The binder covers a surface of its target, a type II toxin-antitoxin HicA family toxin from Methylobacteriaceae, that takes in an exposed strand edge, a hydrophobic patch on a helix, and loops and helices rich in arginine and lysine.

Target sequence: MRPLPPLEALAHASRLLEAQGFHETARNDRGDSRYLARGEGPERLRLSNHARTPKQRRIHPEVMASLVIRAPKTEAQVAALVAAVLRDYAGGLARRG

Starting minibinder, 89 residues: SEEEEELEEIISIIEALANGKIDVINEEKFAQLFKRLKELIKELKKKGKLKKYAKRLKRALSRYYRDANYGDDDYDDDFEDFMELIDNQ

Predicted structure:
């Protein structure tokens, strides 16, 4: 399988997360960071092609986990990354309880 | 020393982040990592052991912050605080 460029890989990750019940709630101004929620809670999962700064973590503590794709990924690699970020997201939800 | 080994491990993680080798980020763990980094810089500076790591650490942080600031609208002056802390003897 040919690798997807980072932005296409992130779009694919978003589709996989939507199949898991997530919906996009916001994007940054450039459109290369997406914030997803599942259910009614404030917690977010972030998809982006760049990491957050420590300031961004302090301002938006509701982001539990991020999937950051900066290099091409195959669809299989994206699926594995989505599974991994979902585990971190679930762990974050559990700790906020 | 244990502190020097820990600093080297943190630098390696930041290098991996900057180079796109870590894709899945547990946000709480990374917040604690940067907090711990600041503590280690201060401690090793007091002991006169920071200098041998300074160049590598500054390069790793510069790459990381350049990438992170690229996509966000907000300026993050924490980078300058790190540089000042590392450079002041």
């Amino acid at each position: 399988m040919r690798p997807l460029p980072p932005l296409e890989a992130l779009a694919h990750a978003s589709r996989l997360l939507e199949a898991q019940g997530f919906h996009e709630t916001a994007r940054n101004d450039r459109g290369d960071s997406r914030y997803l929620a599942r259910g009614e809670g404030p917690e977010r999962l972030r998809l982006s092609n760049h990491a957050r700064t420590p300031k961004q973590r302090r301002i938006h503590p509701e982001v539990m986990a991020s999937l950051v794709i900066r290099a091409p990924k195959t669809e299989a690699q994206v699926a594995a990354l989505v599974a991994a970020v979902l585990r971190d997201y679930a762990g974050g939800l559990a700790r906020r309880g | 020393s244990e502190e020097e080994e820990e600093l080297e491990e943190i630098i390696s993680i930041i290098e991996a982040l900057a180079n796109g080798k870590i894709d899945v980020i547990n946000e709480e763990k990374f917040a604690q990592l940067f907090k711990r980094l600041k503590e280690l810089i201060k401690e090793l500076k007091k002991k006169g052991k920071l200098k041998k790591y300074a160049k590598r650490l500054k390069r790793a942080l510069s790459r990381y912050y350049r990438d992170a600031n690229y996509g966000d609208d907000d300026y993050d002056d924490d980078f300058e605080d790190f540089m000042e802390l590392i450079d002041n003897q």

All structures and outcomes here come from computation rather than measurement. Each variant makes one or two swaps in the current lead, the best binder so far, which at first is the starting design.

Do Glu28Gln and Phe30Asp together push the binder's affinity up or down?

Prediction: Neither direction, it seems. Both sit in the binder's second helix. Gln28 gives up a salt bridge to target Arg95, while Asp30 adds one to target Arg57, which the phenylalanine only rests against. The loss and gain may cancel, and the starting design remains the lead.

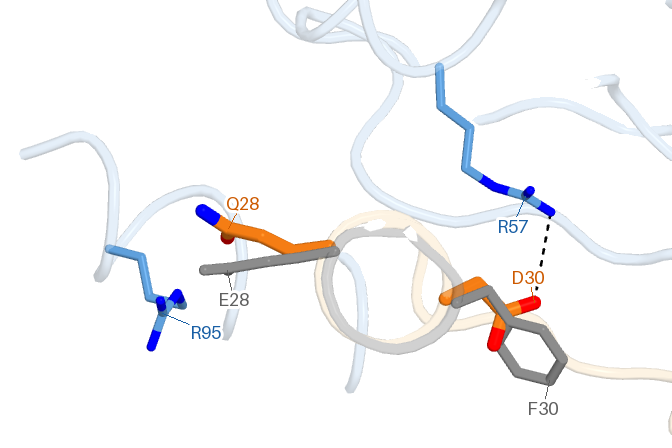
Glu28Gln and Phe30Asp near target Arg57 and Arg95, with old side chains gray, new ones orange and target residues blue. These views use one predicted model apiece and draw its polar contacts as dashes; the text goes by what most predictions agree on, which may be fewer bonds.

Is binding to the target lower or higher after Ala68Leu?

Prediction: Much lower. Ala68, in the binder's third helix, lies against target Thr53. The leucine variant cannot be placed reliably, so its contacts are unknown, but a spot that suits a methyl group probably lacks room for a larger, branched side chain. Alanine stays.

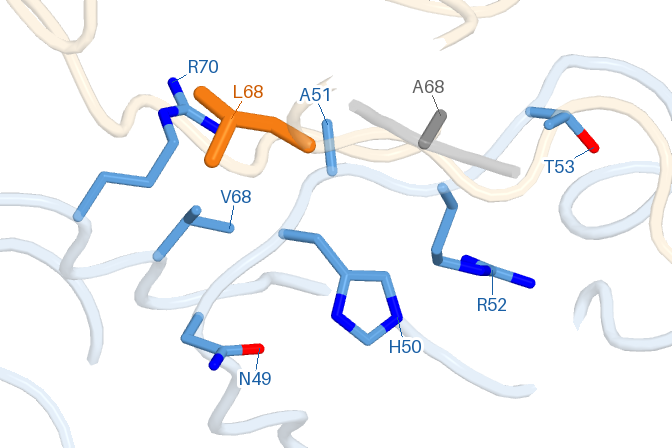
Ala68Leu overlaid on the earlier design's pose, near target Ala51, Arg52 and Thr53.

How do Asn26His and Asp72Gln change binding to the target?

Prediction: They erode it. On the binder's strand, His26 turns glancing contacts into packing against target Asp88 and a hydrogen bond to target Arg95. Binder loop residue 72 trades a hydrogen bond to target His50 for contact with target Gln56. Among other shifts, binder Glu27 loses its backbone hydrogen bond to target Met64, which may outweigh the gains. Neither swap can be blamed alone, and both are dropped.

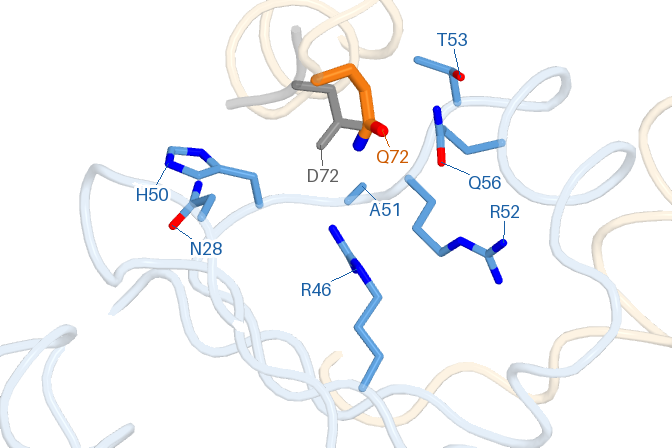
Asp72Gln with target His50, Gln56 and nearby residues.

Is binding diminished in the variant with Asp23Glu and Asp73Glu?

Prediction: No; it is enhanced. Both swaps lengthen an acidic side chain in a binder loop. Glu23 keeps the backbone hydrogen bond to target Val68, the salt bridge to Lys73 and the contact with Leu81, and adds packing against the first two. Binder residue 73, previously near the like charge of target Asp29, now hydrogen bonds to target Tyr35 and touches Gln56. Either change could help, and both enter the current lead.

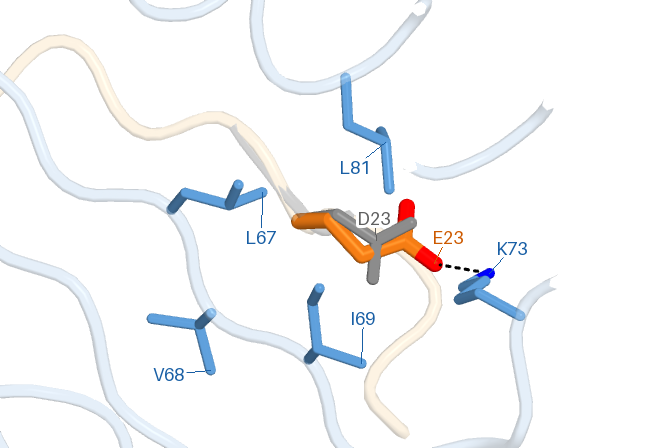
Asp23Glu beside target Val68, Lys73 and Leu81.

Would you expect Glu73Gln to push affinity up or down?

Prediction: Neither, apparently. Glutamine lets go of target Tyr35 and Gln56 and finds no lasting partner. Those contacts therefore seem to contribute little. The current lead keeps Glu73.

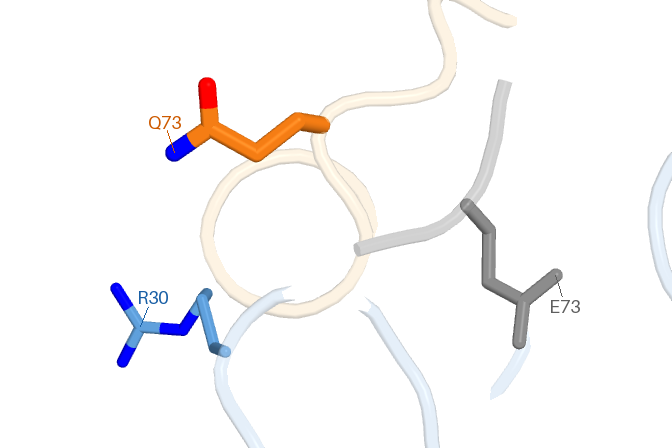
Glu73Gln near target Arg30, with the old binder overlaid on the new pose.

Is binding lower or higher after Glu27Asp and Asp76Tyr?

Prediction: Far lower. Glu27, in the binder's second helix, forms salt bridges with target Arg52 and Arg57 and hydrogen bonds with Ser66 and the Met64 backbone. Binder loop residue Asp76 hydrogen bonds to target Thr53 and the Lys55 backbone. No dependable arrangement emerges for the variant. A shorter acid may fall short of its partners, or tyrosine may crowd the loop, but the two effects cannot be separated. Neither swap is kept.

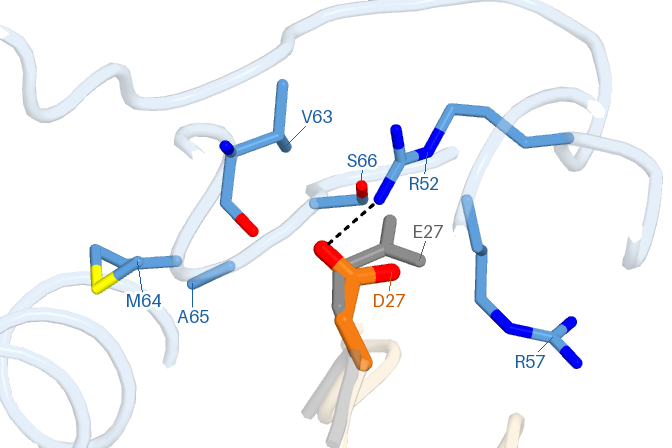
Glu27Asp among target Arg52, Arg57, Met64 and Ser66.

How does Glu27Ala change binding?

Prediction: It erodes binding severely. Alanine still touches target Arg57, but both salt bridges, the hydrogen bonds and the packing along target Val63 to Ala65 disappear. New contacts elsewhere, including a salt bridge from binder Asp72 to target Arg46, do not compensate. This single swap points to Glu27 as an anchor, and the glutamate stays.

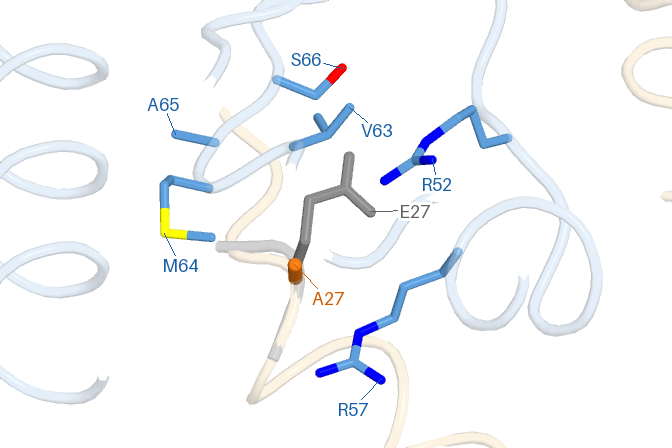
Glu27Ala with target Arg52, Arg57 and Val63 through Ser66.

Is binding diminished in the variant carrying Asn19Asp and Asp72Glu?

Prediction: No, it is essentially unchanged. Residue 19, in the binder's first helix, only grazes target Arg70 in either form. Binder residue 72 moves from brushing target Arg30 and His50 to leaning on Gln56. Both positions appear peripheral, and the current lead stands.

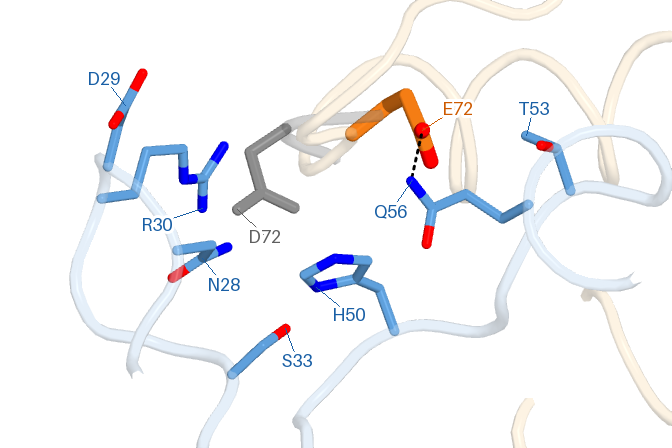
Asp72Glu near target Arg30, His50 and Gln56.

Which way do Lys45Arg and Glu73Asp push affinity?

Prediction: Neither way, it seems. Residue 45, in the binder's second helix, has no persistent contact with the target before or after. Binder Asp73 only skims target Tyr35 and Gln56, which the glutamate engages. Since restoring this aspartate costs little, the earlier gain probably comes mainly from Asp23Glu. The current lead is unchanged.

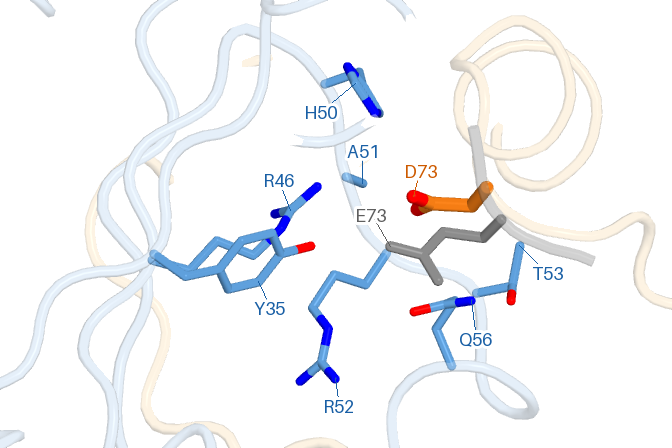
Glu73Asp near target Tyr35, Arg46, His50 and Gln56.

Is binding to the target lower or higher after Glu27Arg?

Prediction: Lower by a wide margin. The swap puts a long, positive side chain where the binder's acid bridges target Arg52 and Arg57. Repulsion and crowding are likely causes, though the modelled complex is too uncertain to show them. Glu27 is retained.

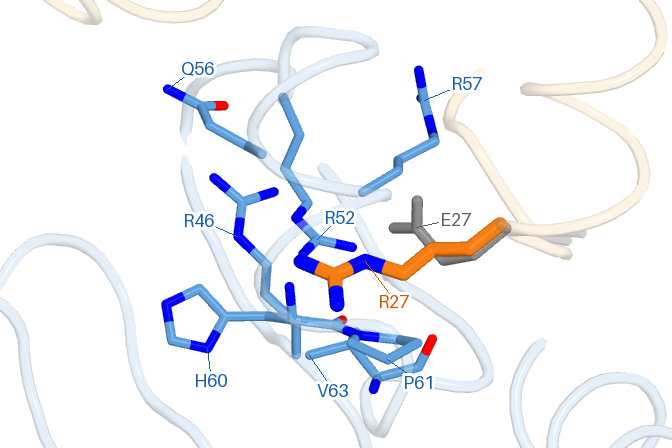
Glu27Arg overlaid on the earlier design's pose, near target Arg52, Arg57 and Val63.

What does Glu28His do to binding?

Prediction: It leaves binding about as is. Histidine rests against target Arg95 in place of the glutamate's salt bridge. As with the earlier glutamine here, that charge pair looks dispensable, perhaps because water competes for it. The swap is not carried forward.

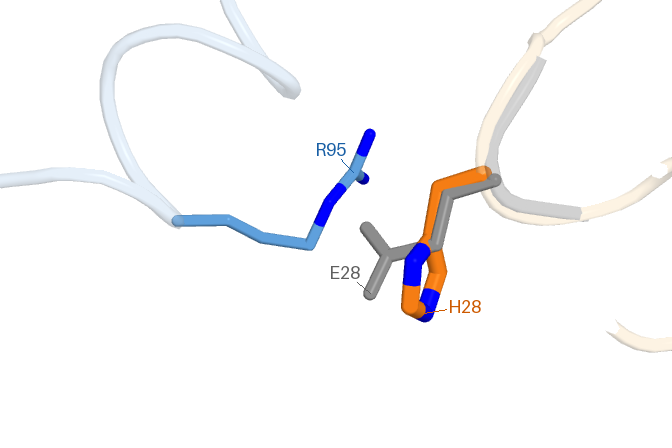
Glu28His beside target Arg95.

Is binding diminished in the variant with Glu27Gln and Glu73Phe?

Prediction: Yes, greatly. The variant has no trustworthy placement from which to read contacts. Glutamine matches the reach of binder Glu27 but lacks the charge to pair with target Arg52 and Arg57. That is the likelier cause, given the tolerance at binder position 73, although a bulky phenylalanine there could also hurt. Both swaps are discarded.

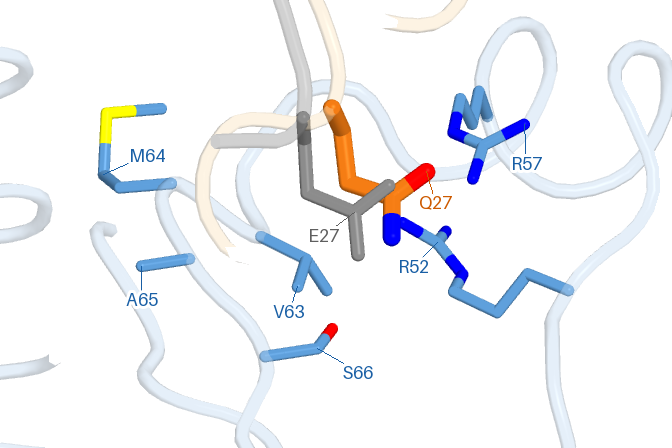
Glu27Gln overlaid on the earlier design's pose, among target Arg52, Arg57 and Ser66.

Do Glu23Tyr and Phe34Met move affinity up or down?

Prediction: Sharply down. Binder Tyr23 hydrogen bonds to target Lys73, but loses the salt bridge and the hold on target Val68 and Leu81. Met34, in the binder's second helix, touches target Pro54 as phenylalanine does. On the binder's strand, Val24 parts from target Ala84 and Val85, and Ile25 loses its backbone hydrogen bond to target Ser66. This suggests that tyrosine unsettles the strand pairing, though methionine may share the blame. Neither is adopted.

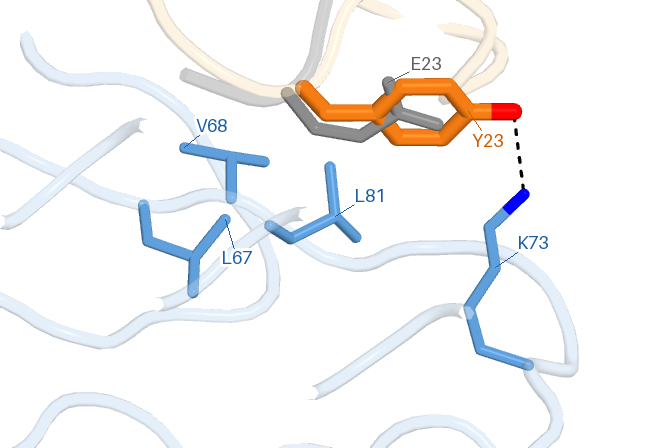
Glu23Tyr beside target Val68, Lys73 and Leu81.

Is binding lower or higher after Ile25Leu?

Prediction: Lower. This binder strand residue keeps its backbone hydrogen bond to target Ser66 and its contact with Val68, but its other packing shifts from Ser66 to Ala51. Binder Glu27 also loses packing against target Arg52 and Val63 and its backbone bond to Met64. Isoleucine branches close to the backbone and favors strands, so it may position that anchor better. It stays.

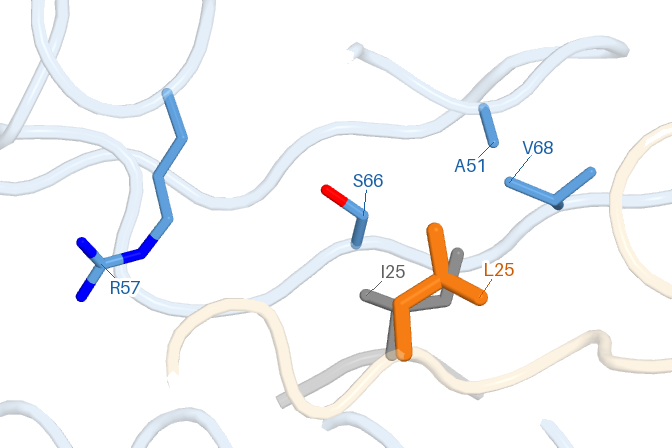
Ile25Leu among target Ala51, Arg57, Ser66 and Val68.

How does Tyr70Lys change binding to the target?

Prediction: It boosts binding. Residue 70, in the binder's third helix, keeps its backbone hydrogen bond to target Arg30 but no longer lies against it. Binder Asp72 gains contact with target Gln56, while binder Glu73 loses its bond to target Tyr35 and nears the like charge of Asp29. These contacts do not explain the gain. Lys70 joins the current lead.

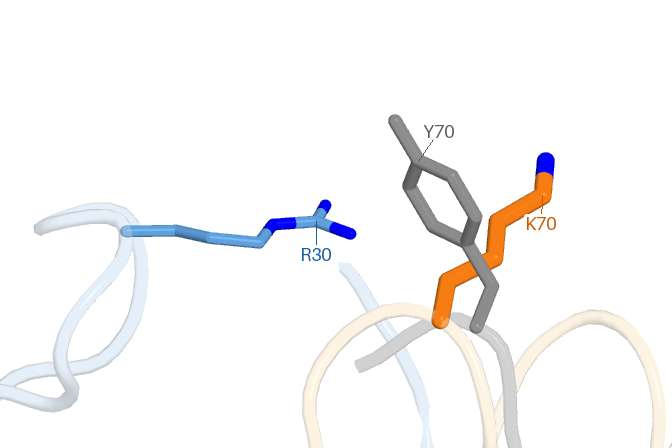
Tyr70Lys beside target Arg30.

Is binding diminished in the variant with Leu17Gln and Tyr65Phe?

Prediction: No; it is enhanced. In the binder's first helix, Gln17 keeps the backbone hydrogen bond to target Arg70 and adds another, something leucine's side chain cannot do. In the third helix, Phe65 stays against target Pro54 but leaves Thr53. Binder Ile25 also loses contact with target Val68. The added hydrogen bond is a plausible source of the gain, but neither swap is tested alone. Both are kept.

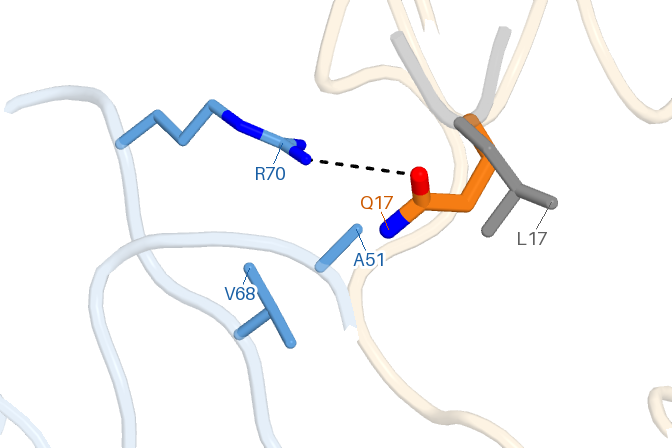
Leu17Gln near target Ala51, Val68 and Arg70.

The best design overall carries Leu17Gln, Asp23Glu, Tyr65Phe, Tyr70Lys and Asp73Glu. It is predicted to bind far better than the starting design, and its interface is modelled with confidence.

Final sequence: SEEEEELEEIISIIEAQANGKIEVINEEKFAQLFKRLKELIKELKKKGKLKKYAKRLKRALSRYFRDANKGDEDYDDDFEDFMELIDNQ

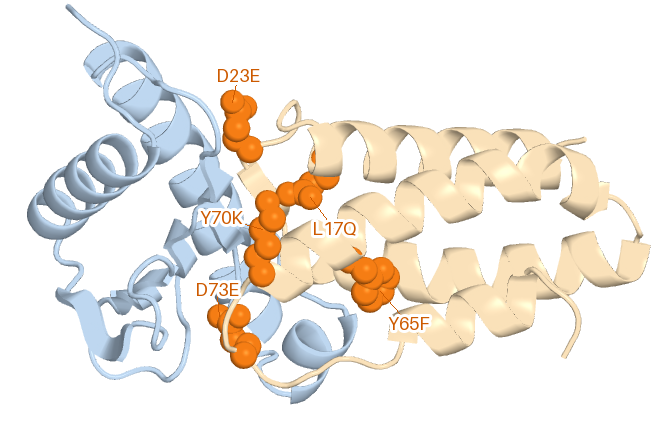
The whole final complex, with the target pale blue, the binder pale orange and side chains that differ from the start as orange spheres.

What does this target want from a binder?

The predictions favor glutamate at binder position 27, with the charge and reach to bridge target Arg52 and Arg57. Every variant that replaces it fares far worse. Nearby, they favor a segment paired with the target's strand: Glu23 reaching target Lys73, Val24 on the target's patch of Leu81, Ala84 and Val85, and isoleucine rather than leucine at 25. Binder position 68 appears to need a small side chain against target Thr53.

The favored design also has lysine at 70, glutamine at 17 together with phenylalanine at 65, and Asp76 hydrogen bonded to target Thr53 and Lys55, though of these only the lysine is tested alone. Binder positions 19, 28, 45 and 73 accept the polar alternatives tried. The changes to avoid are bulk at 68, swaps that loosen the strand pairing, as tyrosine at 23 seems to, and any loss or reversal of the negative charge at 27.